# Editing a nanobody against a cyanobacterial nucleotidyltransferase

Our target is a nucleotidyltransferase from Cyanophyceae, or possibly one domain of it.

Target sequence: MSSRSWQLRVQDILERIDAISELVIEVSFEDVQNNISLTKAILFDLLVIGEASANIDELIRQKYPEIPWRDIISMRNLVIHEYFRVSLEILWDTVKNDLPTLKQQLQNLLEKESQSSQ

Starting nanobody, numbered straight along the chain: QVQLQESGGGLVQAGGSLRLSCAASGNSYRIAAMGWYRQAPGKEREFVASIFLDDNTSYADSVKGRFTISRDNAKNTVYLQMNSLKPEDTAVYYCAVRGFFGSRTVTRAKYWGQGTQVTVSS

Predicted structure:
Amino acid sequence: MSSRSWQLRVQDILERIDAISELVIEVSFEDVQNNISLTKAILFDLLVIGEASANIDELIRQKYPEIPWRDIISMRNLVIHEYFRVSLEILWDTVKNDLPTLKQQLQNLLEKESQSSQ
Amino acid sequence: QVQLQESGGGLVQAGGSLRLSCAASGNSYRIAAMGWYRQAPGKEREFVASIFLDDNTSYADSVKGRFTISRDNAKNTVYLQMNSLKPEDTAVYYCAVRGFFGSRTVTRAKYWGQGTQVTVSS
Repeated sequence: MSSRSWQLRVQDILERIDAISELVIEVSFEDVQNNISLTKAILFDLLVIGEASANIDELIRQKYPEIPWRDIISMRNLVIHEYFRVSLEILWDTVKNDLPTLKQQLQNLLEKESQSSQ
Repeated sequence: QVQLQESGGGLVQAGGSLRLSCAASGNSYRIAAMGWYRQAPGKEREFVASIFLDDNTSYADSVKGRFTISRDNAKNTVYLQMNSLKPEDTAVYYCAVRGFFGSRTVTRAKYWGQGTQVTVSS
């Protein structure tokens, strides 16, 4: 099968992180609490991030253990089955504090892998 | 807002067992993940174990095979079963609510309990 499909999954993750960033420009936690459509949009993008992470080659995931792959994939399972149990405070913290770090980690991963393929 | 109350600590001989409990109150149906952390005297707080709402678990290498984290949703309580205790397990044990990511990272815990002392004598 395609040995490079993991690169597309990483791009999918980066696109969804950027989409969430755009959704929350000048948005406060109070705004999220009062906007179910916004909350659903964020949750859908987090679901896509988790699904794409689950489809990245295990060997690649093992090379970058600083990236919290198990947590990201578990987040997808939570959203699919238990979204009504998702703390809005935890959701907001993830968006504001965890996603920017994940973006940097994935950009570094792509850079390092492109250098290795030479 | 989430309130956490730990219990079950105490003095135990090496090789013994203890079960710690963490009761969560407040809007706990929205908690994504809970974890146990510990802090020995003069040392930094460290990760012990975590459990997600989907029952995925993670453990520090130093406790794998000896400690088991579990959850009782009916009681809104998380447990840490500690077997084969060693003197180096002596610490204050903290329950915490975590964000979605960084299950092993202390700095990502959002809410902390007050802690319960575990002392393992040789």

Every structure here, and every verdict on whether an edit helps, hurts or leaves binding alone, comes from computation rather than measurement.

## Round 1: G102->I

With G102->I, the modelled complex seems more loosely bound. In the binder's CDR3, G102 makes a backbone hydrogen bond to target D71. With isoleucine, no reliable pose emerges. Perhaps the loop needs glycine's flexibility or small size, so we keep the starting design.

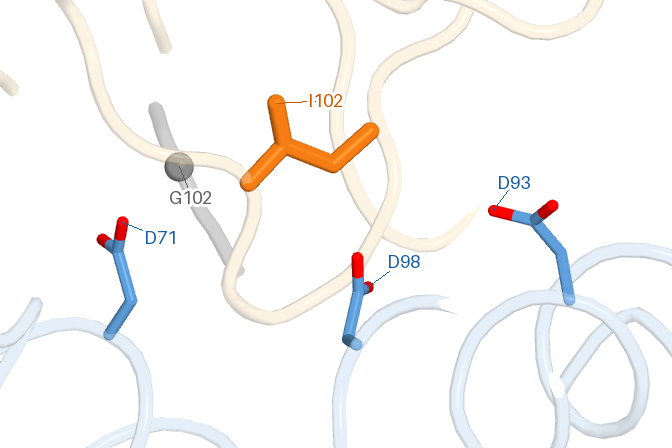
Binder edit G102->I near target D71, D93 and D98, with the old side chain gray, the new one orange and target residues blue. In every panel, a dashed line is a polar contact in that particular model; the text counts only contacts that most of the models share.

## Round 2: Y29->M

Engineered into the current lead, Y29->M is predicted to preserve binding. This CDR1 tyrosine only grazes target F84, R85 and V86, and methionine grazes R85 alone. Binder F101 also slips off target D71. Little seems to rest on these touches, and tyrosine stays.

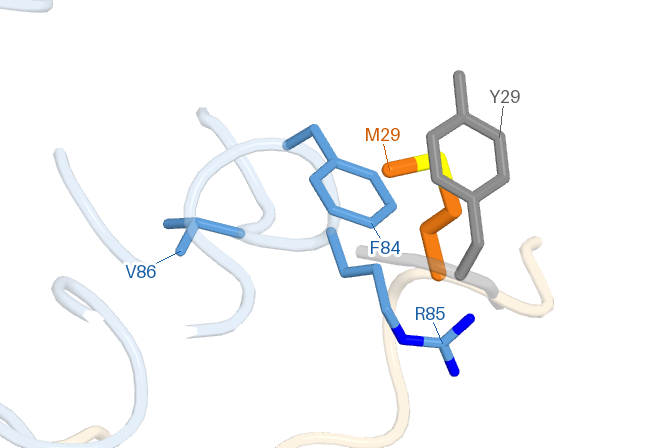
Y29->M beside target F84, R85 and V86.

## Round 3: I31->Y

For I31->Y, predicted binding is higher. The CDR1 isoleucine has no steady contact with the target. Tyrosine brushes target S87 and I90, while binder F101 loses touch with target L99. Those small changes hardly explain the gain, but this becomes the current lead.

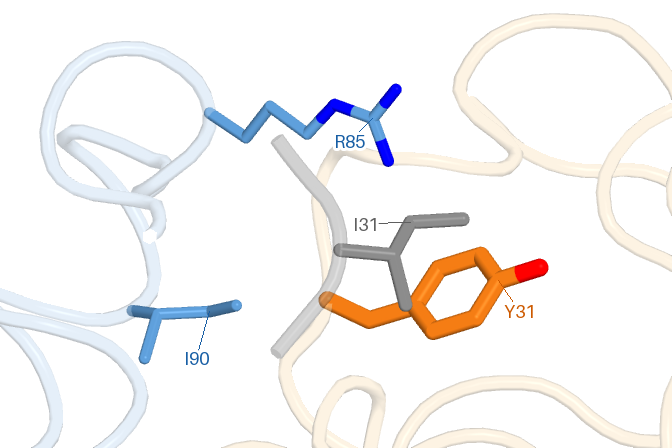
I31->Y with target R85 and I90.

## Round 4: F52->R

Given F52->R, the variant is expected to fall far short of the current lead. In CDR2, the phenylalanine lies against target D71 and S74. Arginine adds a salt bridge to D71 but leaves S74, and binder D54 and N56 lose hydrogen bonds to target N77 and R70, respectively. Binder F100 and F101 gain some packing, yet the likely lesson is that a new charge pair cannot pay for an unsettled CDR2.

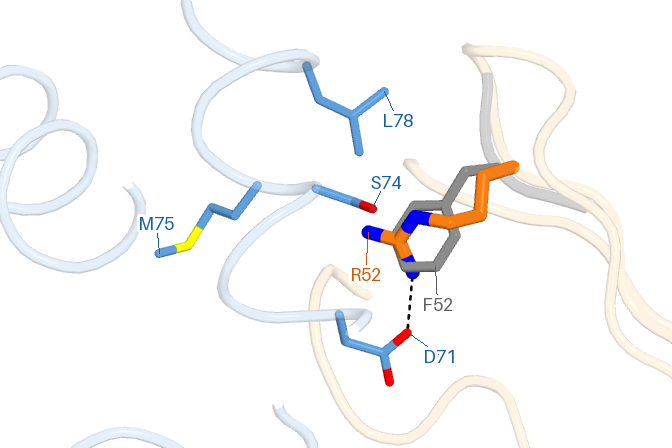
F52->R among target D71, S74, M75 and L78.

## Round 5: F101->L

With F101->L, the computed complex seems more loosely bound. This CDR3 ring nestles among target P68, I72, M75, D98 and L102. Leucine picks up D71 and T94 but loses P68 and L102. It is hydrophobic too, but probably too small to fill the pocket.

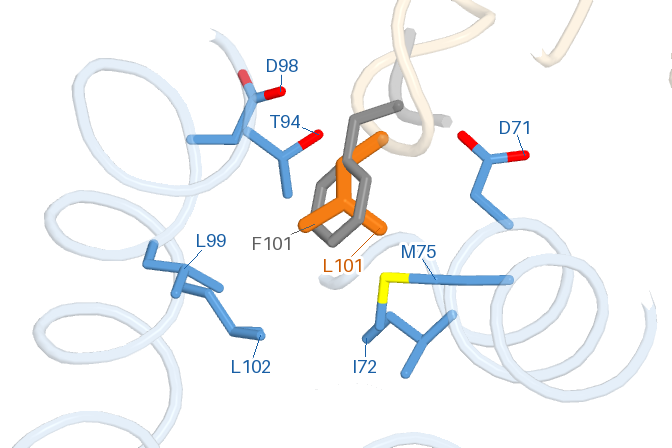
F101->L among target D71, I72, M75, T94, D98, L99 and L102.

## Round 6: K110->Y

Placed in the current lead, K110->Y sharply loosens predicted binding. The CDR3 lysine forms a salt bridge with target D93. Tyrosine cannot supply that charge, which may be why the complex finds no dependable arrangement.

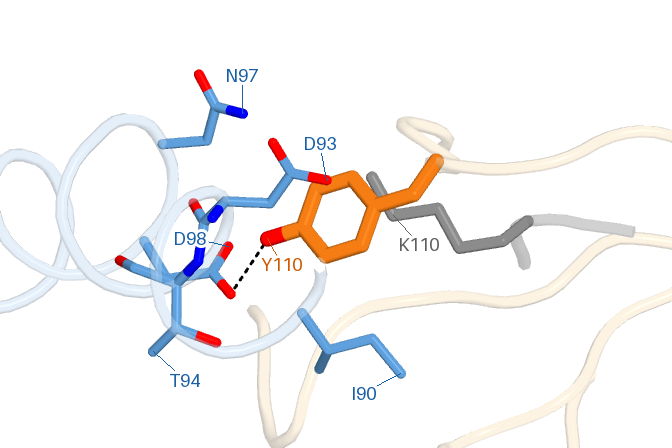
K110->Y near target I90, D93, T94, N97 and D98.

## Round 7: F100->M

For F100->M, computed binding is lower. In CDR3, F100 covers target M75, L78, V86, I90 and T94. Methionine keeps M75 and T94 and adds L91, but gives up the rest. A broad ring apparently covers this greasy patch better than a slim, flexible chain.

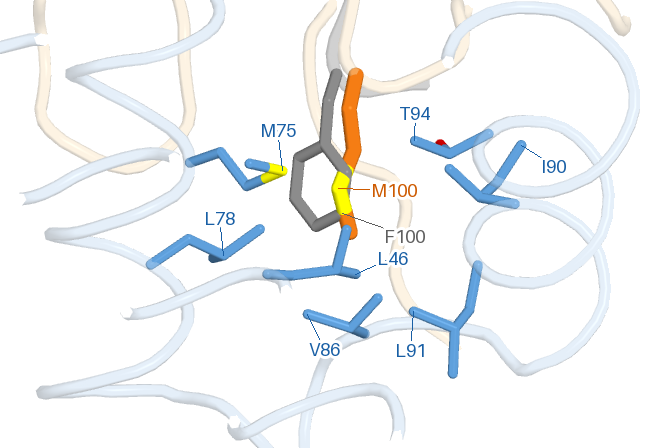
F100->M among target L46, M75, L78, V86, I90, L91 and T94.

## Round 8: R98->K

Given R98->K, we expect binding far below the current lead's. Binder R98, in CDR3, makes a salt bridge with target D71. Notice that lysine keeps the charge and still yields no trustworthy pose. Arginine's longer reach and forked hydrogen bonding may be what counts.

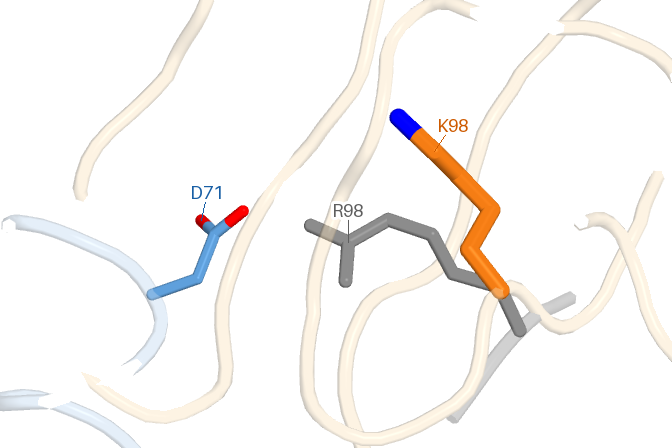
R98->K opposite target D71.

## Round 9: R108->F

With R108->F, the modelled complex seems much more loosely bound. This CDR3 arginine bridges to two target acids, D93 and D98. With phenylalanine, the binder cannot be placed with confidence, plausibly because a nonpolar ring offers those acids nothing to pair with.

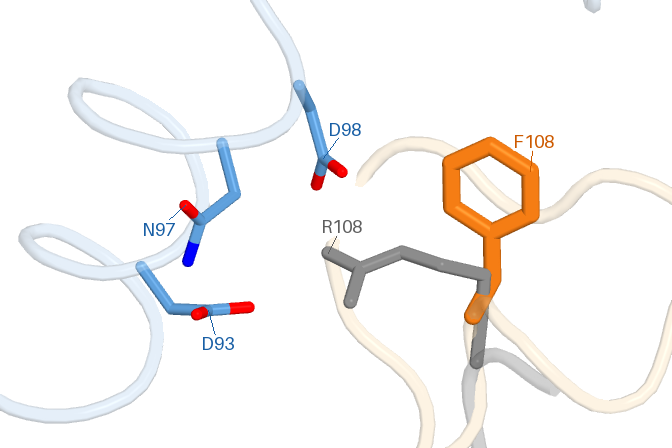
R108->F near target D93, N97 and D98.

## Round 10: G99->T

Built into the current lead, G99->T tightens predicted binding. The CDR3 glycine merely skims target I90, whereas threonine rests against target D93 and hydrogen-bonds to D98. Binder V97 and F100 gain packing with target I90 and L91, respectively, and binder N56 bonds to the backbone of target R70.

There is a price: binder G102 and S103 lose their backbone bonds to target D71, and binder R108 its bridge to D93. A small polar side chain seems to reseat the loop favorably overall, and we carry T99 forward.

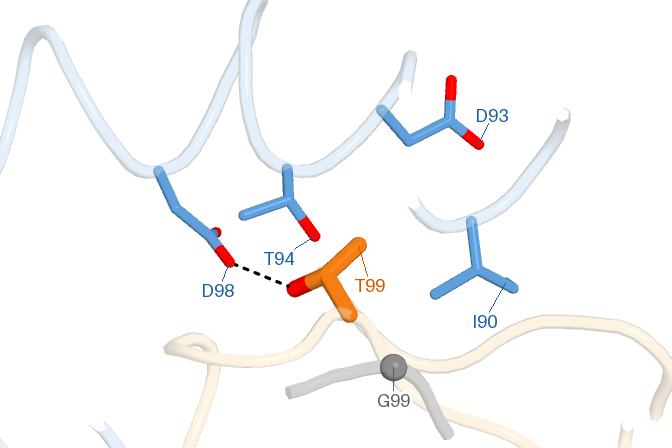
G99->T beside target I90, D93, T94 and D98.

## Round 11: F52->P

For F52->P, predicted binding is far lower. The CDR2 ring lies against target D71 and S74, and with proline there is no convincing pose. Proline may distort the backbone, but like arginine it also removes the aromatic face, so the ring itself probably matters.

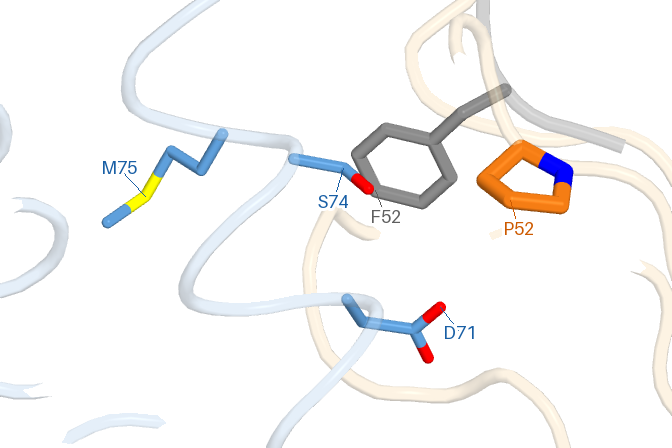
F52->P near target D71, S74 and M75.

## Round 12: F101->V

Given F101->V, the variant is expected to trail the current lead by a wide margin. By now the ring contacts target L46, D71, I72, M75, T94, D98, L99 and L102, and its backbone bonds to D98. Valine gives no settled pose. Smaller even than leucine, it presumably leaves more of the pocket empty.

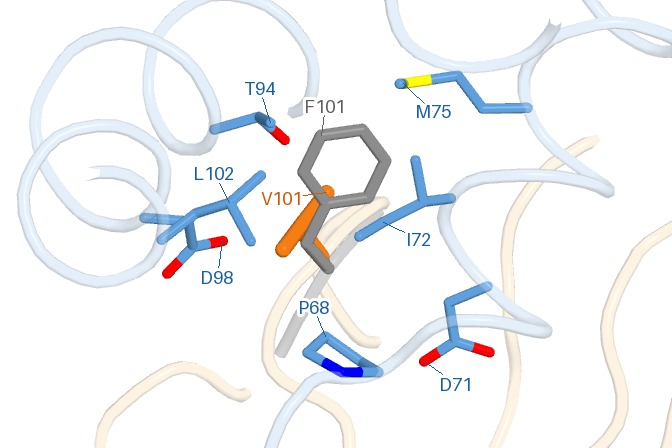
F101->V among target P68, D71, I72, M75, T94, D98 and L102.

## Round 13: F100->M

With F100->M, now alongside binder T99, the computed complex seems much more loosely bound. Methionine retains target M75, L91 and T94, including a backbone bond to T94, but again loses V86 and I90. Next door, binder F101 leaves target L46, and G102 switches its backbone bond from target D98 to D71. Both backgrounds favor the ring.

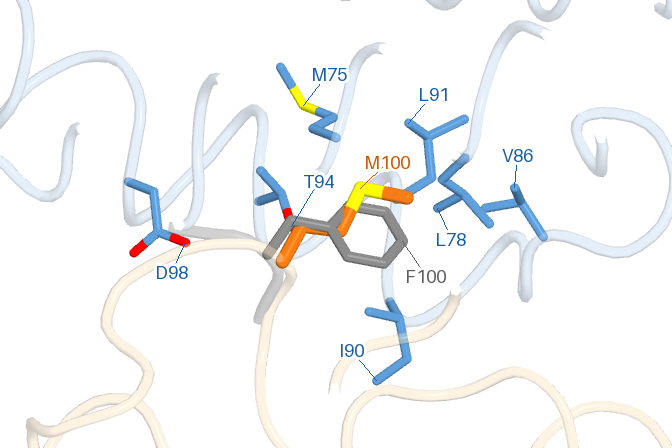
F100->M among target M75, L78, V86, I90, L91, T94 and D98.

## Round 14: Y31->L

Introduced into the current lead, Y31->L is predicted to tighten binding. The tyrosine now leans on target R85 and hydrogen-bonds to it, while leucine makes no lasting contact. Binder Y29 takes up packing against R85, and binder D54 loses hydrogen bonds to target S74 and N77. The contacts do not account for this gain. Leucine goes forward.

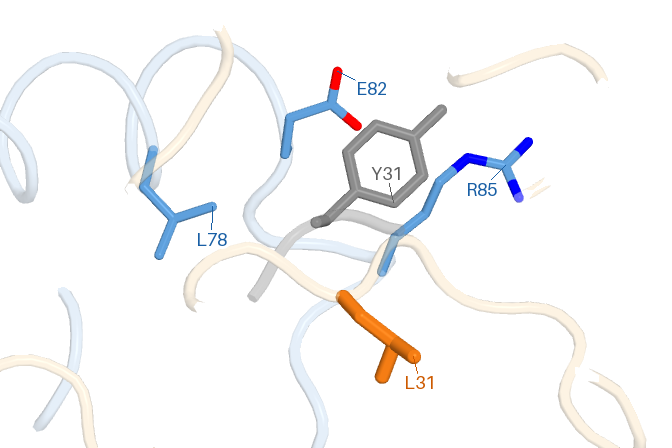
Y31->L near target L78, E82 and R85.

## Round 15: D54->E

For D54->E, computed binding is higher. At this point the CDR2 aspartate has no stable partner on the target. Glutamate, one carbon longer, forms a salt bridge with target R85. Two like-charge pairs also appear: binder E54 near target E82, and binder framework R71 near target R85. The bridge apparently outweighs them, and E54 joins the current lead.

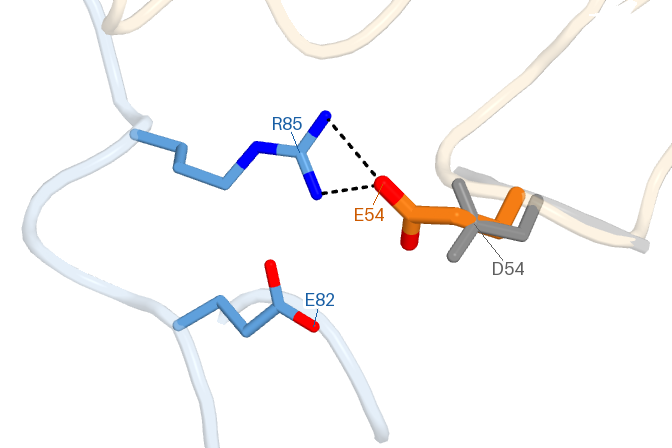
D54->E beside target E82 and R85.

## Round 16: F101->K

Given F101->K, the variant is expected to fall far below the current lead. Phenylalanine fills the pocket lined by target L46, I72, M75, L99 and L102, and lysine produces no credible pose. Although target D71 and D98 are close, losing the ring and burying a charge is probably too costly.

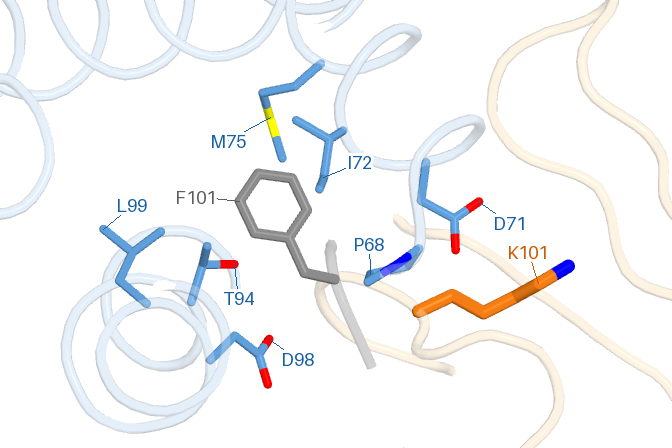
F101->K among target P68, D71, I72, M75, T94, D98 and L99.

## Round 17: Y111->R

With Y111->R, the modelled complex seems just as tightly bound. The CDR3 tyrosine's hydrogen bond to target E89 becomes a salt bridge, and binder K110 also pairs with E89. Extra charge pairs bring no clear gain, perhaps because water competes for them. Tyrosine stays.

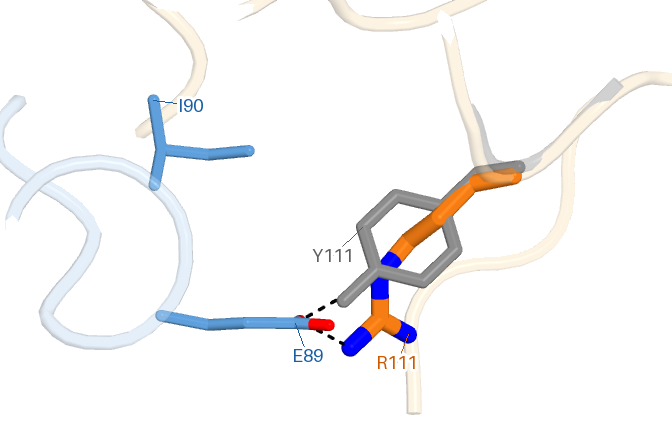
Y111->R near target E89 and I90.

## What this target wants

The best design carries I31->L/D54->E/G99->T. It has a confidently modelled interface and is predicted to bind far better than the start.

Final sequence: QVQLQESGGGLVQAGGSLRLSCAASGNSYRLAAMGWYRQAPGKEREFVASIFLEDNTSYADSVKGRFTISRDNAKNTVYLQMNSLKPEDTAVYYCAVRTFFGSRTVTRAKYWGQGTQVTVSS

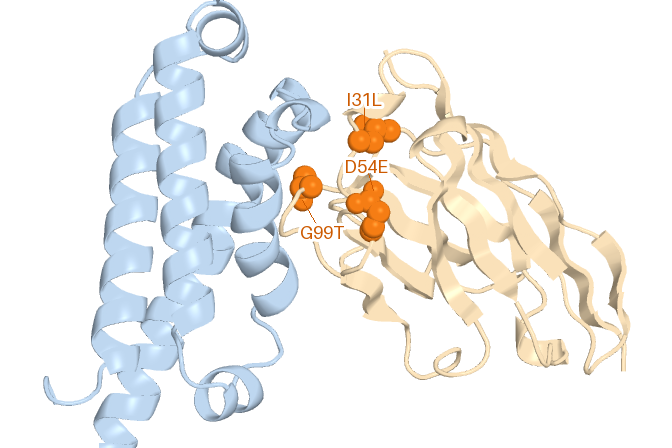
The whole final complex, with the target pale blue, the binder pale orange and side chains that differ from the start as orange spheres.

The predictions favor an aromatic core. Binder F101 fills the pocket around target I72, M75 and L102, F100 covers the patch around V86 and I90, and F52 lies across D71, S74, M75 and L78.

Around that core, they favor positive side chains facing the target's acids: binder R98 with target D71, R108 with D98, and K110 with D93. They also favor the small, polar threonine at binder position 99, flexible glycine at 102, a glutamate at 54 that reaches target R85, and, for unclear reasons, leucine at 31. Binder positions 29 and 111 each tolerate the one alternative tried.

Going by these predictions, avoid trading the core rings for smaller, more flexible or charged residues, replacing the charges at binder 108 and 110 with rings, or adding bulk at 102. And do not assume that lysine can stand in for arginine at binder position 98.